Reshaping a minibinder against a bacterial STAS/SEC14 domain-containing protein

The target, from a bacterial STAS/SEC14 domain-containing protein, has this sequence: MEPVRFEKHKGRDILIVDVASGKDQAEGIAILERGEQVIKAQAPKSVLLVTNVGELRYDVNGVEAMKNYSNAITPYVRASTVLGVGGIKRVILRTITRLTGRNIMPFDDMERAKDWLAAQP

The starting design is an 84-residue minibinder: NRRRRQERYLHLLFLLYYFFGDLFARLPNAKNKKEILDAFRQLVKAIVKAEEESDDDDDDEISEDAVEEIKSKLRPLIRLIRRQ

The site on the target is largely hydrophobic, with charged residues such as R57, K89 and R102 among the nonpolar ones. The binder's first helix sets F14 against target V53 and M66, Y18 against target Y69, S70, V82 and I104, and F19 against a patch that includes target L93, I104 and P106. Its second and third helices and the loop between them cover the target helix carrying I88, I92, T95, I96 and L99.

All structures here, and all gains, losses and ties in binding, are computed rather than measured. Each round makes one or more substitutions in the template, the best binder so far, and is judged against it.

Round 1 introduces E7A+G21A+L23Y+V67M, and in this variant the binder's predicted hold on the target is stronger. Alanine at 7 gives up a salt bridge with target R57, but alanine at 21 adds a methyl group that rests on target S70. Y23 reaches target R102, whereas the leucine had no lasting contact. M67 only grazes target V91, I92 and T95. The added packing around positions 21 and 23 may outweigh the lost charge pair, though no single substitution can be credited. All four enter the template.

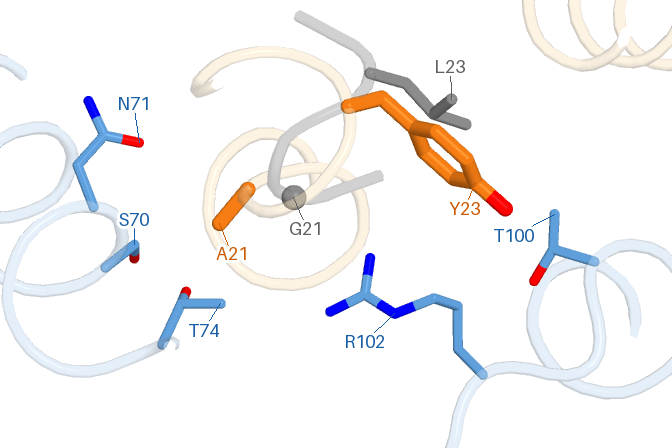
G21A and L23Y near target S70, T74 and R102, with old side chains in gray, new ones in orange and target residues in blue. Each close-up shows one of several predicted models, with close polar atoms joined by dashes; some don't hold up in repeat predictions, and the text doesn't count them.

Round 2 tries F19M, which is predicted to make the binder inferior to the template. Methionine keeps the contacts with target L93 and I104 and the backbone hydrogen bond to target R102, while exchanging target P106 for T97. A slim, flexible chain probably fills this hydrophobic space less well than a flat ring. F19 stays.

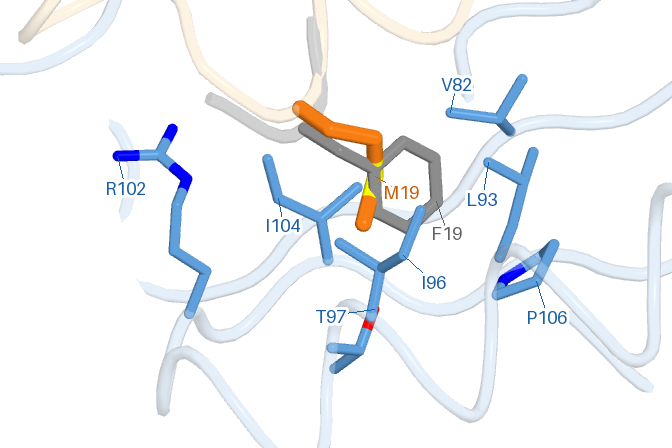
F19M among target L93, T97, I104 and P106.

Round 3 brings L16V, probably a worse binder according to the computation. Leucine only brushes target L93 and I96, and valine brushes L93 alone. Elsewhere, hydrogen bonds from binder H11 to target K89 and from binder R82 to the backbone of target L99 disappear. The direct contacts explain little; valine's lower preference for helices may contribute. The template keeps L16.

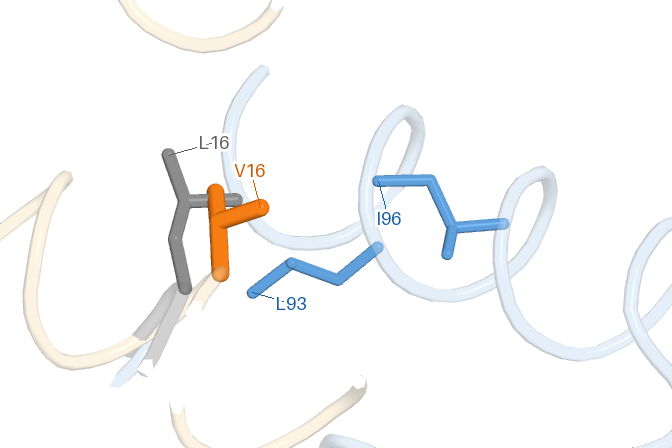
L16V beside target L93 and I96.

Round 4 makes the D22P+N29D variant, whose modelled hold on the target is stronger. Proline loses the aspartate's salt bridge with target R102, yet still lies against that residue and now meets target T74. Binder Y18 also regains a backbone hydrogen bond to target R102. Position 29, in a loop, has no lasting target contact in either form. Proline may steady the local backbone in a useful shape, but the pair is not tested separately. Both are carried forward.

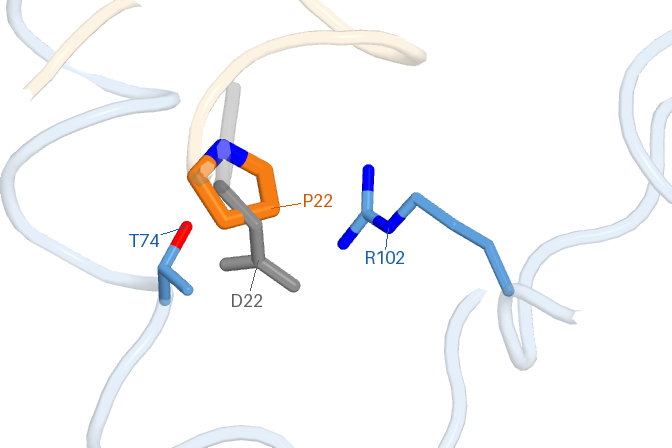
D22P with target T74 and R102.

Round 5 tests I62Y+I70W, which is expected to leave the binder inferior to the template. In the loop, Y62 hydrogen bonds to the backbone of target I88 and touches target I88 and V91, but lets go of target I92. W70 keeps its predecessor's contact with target I92 and adds T95. New contacts need not mean a better fit, and either large ring might sit awkwardly against the target helix. Neither is kept.

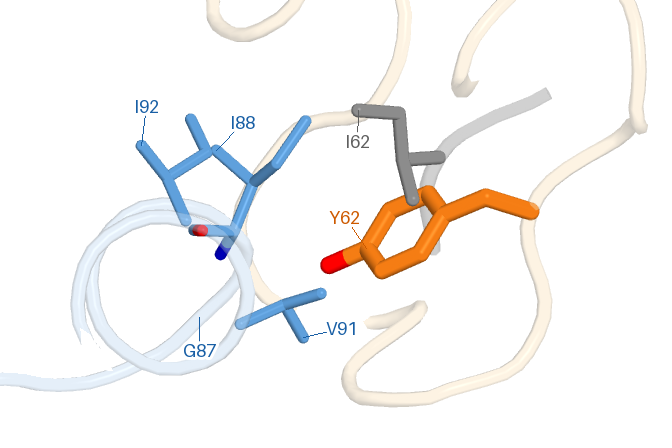
I62Y near target G87, I88, V91 and I92.

Round 6 substitutes I62K, and the prediction is a worse binder. Isoleucine nestles against target I88 and I92, while lysine finds no stable partner on the target. A charged side chain seems a poor match for this nonpolar patch, and the template retains I62.

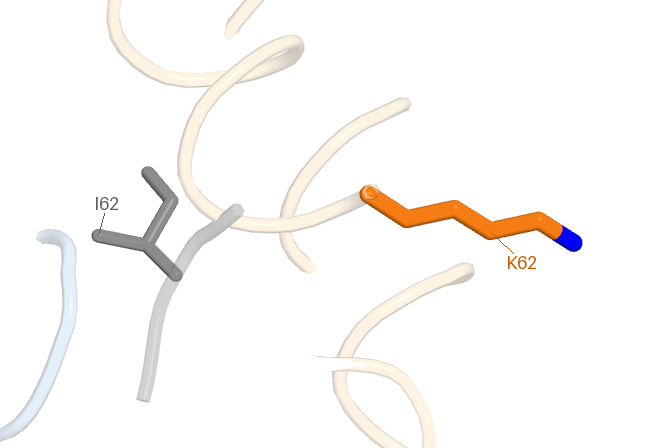
I62K, with the old binder laid onto the new pose and no target residue close enough to draw.

Round 7 gives the Y18Q+Y23D variant, where the computed hold on the target is about the same. Glutamine still touches target M66 and V82 but loses the ring's contacts with target Y69, S70 and I104. D23 replaces packing against target R102 with a salt bridge to it. A gain may offset a loss, or both changes may matter little. The template is unchanged.

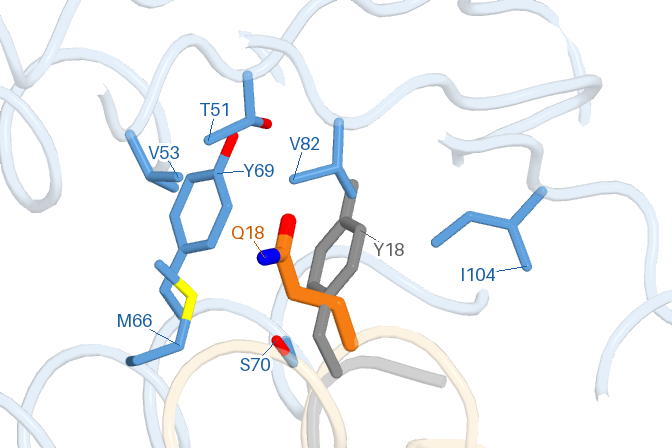
Y18Q among target M66, Y69, V82 and I104.

Round 8 combines Y18W+F19H+I78Q+R82T, predicted to make the binder far inferior to the template. W18 reaches additional target residues, L49, T51 and I73. H19, however, touches target T97 at the expense of the hydrophobic L93, I96, I104 and P106. Q78 swaps packing against target L99 and T100 for a hydrogen bond to the L99 backbone, and T82 loses the bond that arginine made there. Lost nonpolar contact at 19 and 78 is a plausible cause, though the blame cannot be apportioned. The set is dropped.

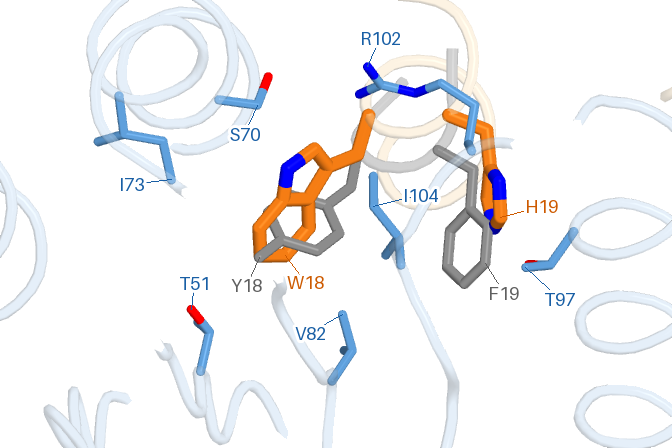
Y18W and F19H with target T51, I73, T97, R102 and I104.

Round 9 applies H11A+L74I, which the modelling marks as a probably worse binder. Alanine touches target Y58 but cannot make histidine's hydrogen bond to target K89. I74 meets target I96 and L99 as leucine does, while binder R82 loses its bond to the target backbone. Either the missing polar contacts or the altered branching at 74 could be responsible. H11 and L74 remain.

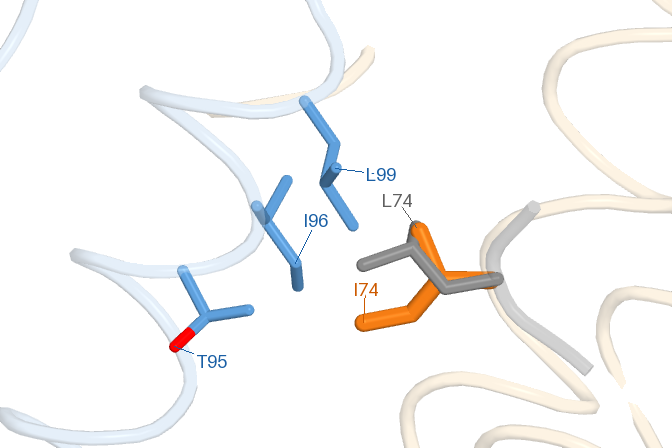
L74I against target T95, I96 and L99.

Round 10 produces the A7H+F19Y+K71A+I78L variant, and its predicted hold on the target is essentially unchanged. H7 contacts target R57 and hydrogen bonds to the backbone of target E55. Y19 preserves most of the ring's packing and adds hydrogen bonds to target T97 and the backbone of target L93 and I104. A71 loses contact with target T95, while L78 keeps the same partners as isoleucine. Partly buried polar groups must shed water, which may be one reason the new bonds bring no net gain. None of these substitutions is adopted.

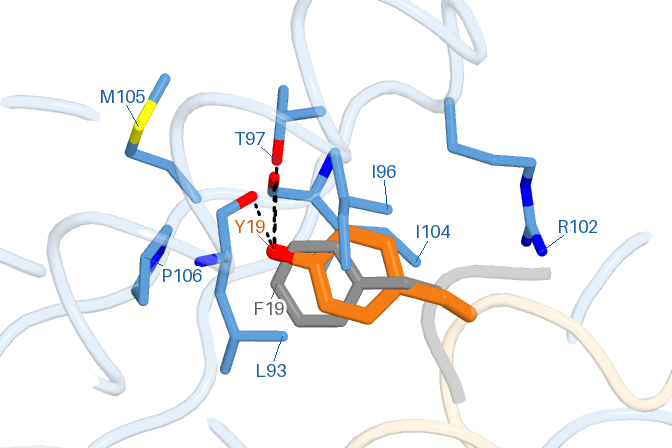
F19Y surrounded by target L93, I96, T97 and I104.

Round 11 examines I62V, which in the computed comparison makes the binder inferior to the template. Valine, one carbon smaller, still touches target I88 but has target V91 as a partner instead of I92. Tyrosine and lysine at 62 also lose target I92, suggesting that isoleucine suits the spot because it spans both target isoleucines. I62 stays.

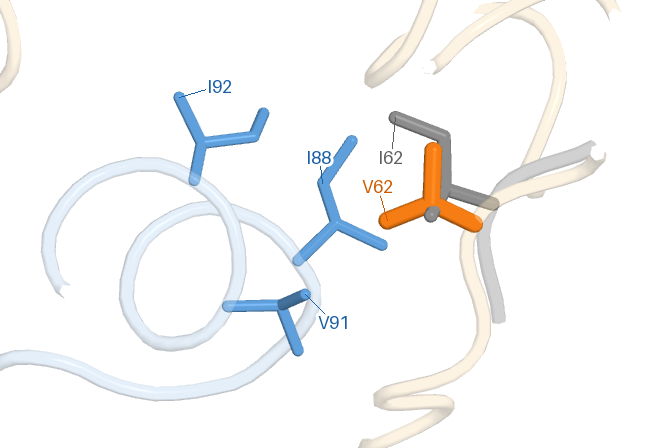
I62V next to target I88, V91 and I92.

Round 12 introduces F19W, and the prediction is a better binder. Tryptophan retains the contacts with target L93, I96, I104 and P106, extends its packing to target V82 and R102, and hydrogen bonds to target T97. The indole offers a broad nonpolar face together with an NH donor. It probably succeeds by adding a polar contact while covering the whole patch, whereas methionine, histidine and tyrosine each lose at least target P106. W19 joins the template.

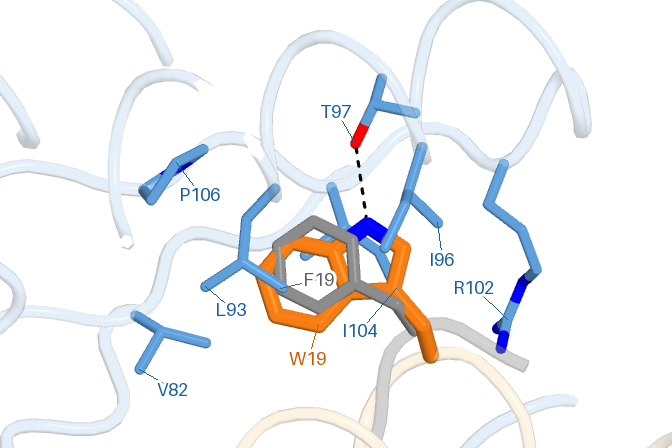
F19W among target V82, L93, I96, T97, I104 and P106.

Round 13 makes the F14V+P22N variant, and the binder's predicted hold on the target is far weaker. In the template, F14 lies among target V53, Y58, G62, V63 and M66, and P22 rests on target S70 and T74. The variant cannot be placed reliably on the target, so its contacts are unknown. Removing a well-surrounded ring could leave a cavity, but losing the proline may matter too. Both substitutions are discarded.

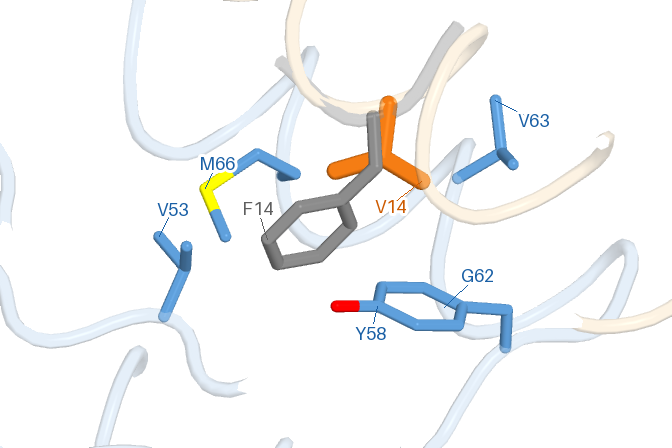
F14V with target V53, Y58, G62, V63 and M66.

Round 14 tries L74V, expected to leave the binder inferior to the template. Valine still contacts target I96 and L99, so the local partners do not explain the drop, although some contacts on the binder's first helix rearrange. Valine, like isoleucine, branches close to the backbone and may fit less snugly or support the helix less well than leucine. L74 is retained.

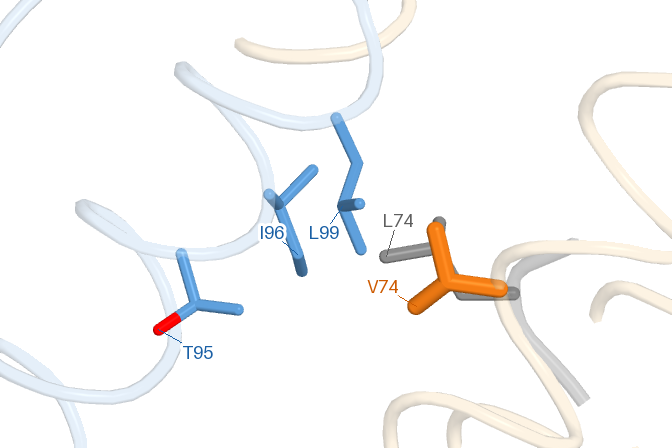
L74V facing target T95, I96 and L99.

Round 15 tests L74Q, computed to be a much worse binder. Glutamine leaves target I96 and L99 and merely skims target I92 and T95. A polar amide is presumably ill suited to this greasy surface, which would explain why it costs more than the still nonpolar valine. The template again keeps leucine.

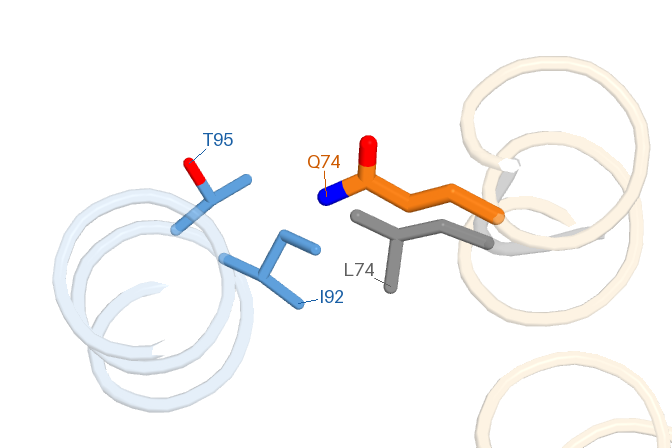
L74Q near target I92 and T95, with the old binder laid onto the new pose.

Round 16 yields the Y17Q+E51L+I62V+L74W variant, whose modelled hold on the target is far weaker. Q17 keeps target V63 and K67, adding contact with target M66 and a backbone hydrogen bond to target S70. L51 still touches target I88 and K89 but cannot form glutamate's salt bridge with the lysine. V62, already unfavorable alone, again misses target I92. W74 reaches target T100 as well as I96 and L99, while binder K71 and I78 lose their packing, perhaps because the large ring pushes their helix away. Several costs may add up here, and the set is rejected.

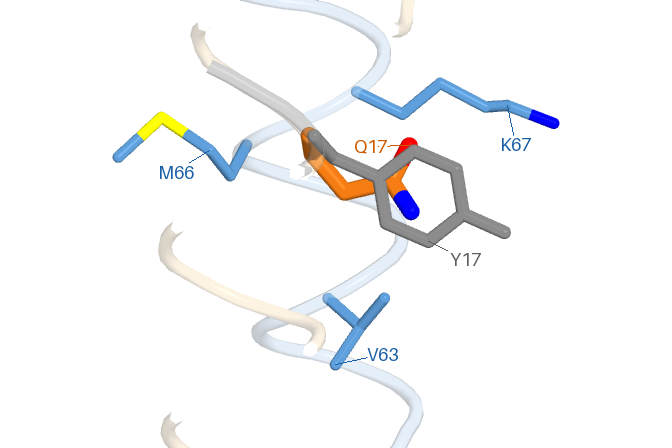
Y17Q beside target V63, M66 and K67.

The best design overall is the template from round 12, which carries E7A+F19W+G21A+D22P+L23Y+N29D+V67M. Its interface is modelled with confidence, and it is predicted to bind far better than the starting design.

Its sequence is: NRRRRQARYLHLLFLLYYWFAPYFARLPDAKNKKEILDAFRQLVKAIVKAEEESDDDDDDEISEDAMEEIKSKLRPLIRLIRRQ

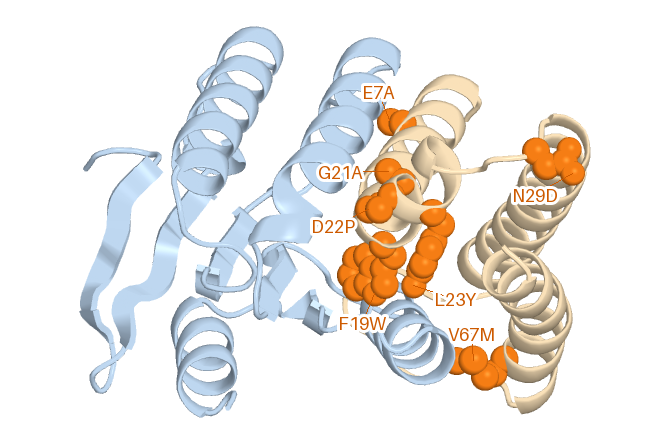
The whole final complex, with the target in pale blue, the binder in pale orange and side chains that differ from the start as orange spheres.

For this target, the predictions favor a binder whose first helix presents large aromatic side chains. The clearest preference is tryptophan at 19, covering the hydrophobic patch around target L93 and I104 while hydrogen bonding to target T97. Binder F14 and Y18 also pack extensively, though neither is changed alone, and glutamine at 18 is tolerated alongside Y23D. Leucine is preferred to valine at 16. Binder A21, P22 and Y23 belong to favorable combinations, without individual proof of their worth.

Along the target helix from I88 to L99, the predictions favor aliphatic side chains of a particular shape: isoleucine at binder position 62, spanning target I88 and I92, and leucine at 74, against target I96 and L99. Keeping binder H11 and E51 near target K89, and binder I78 and R82 near target L99, looks prudent, although that evidence comes from combined substitutions. The changes to avoid are shorter, polar or charged replacements at 62 and 74, probably bulky rings at those positions too, and the loss of a large aromatic face at 19.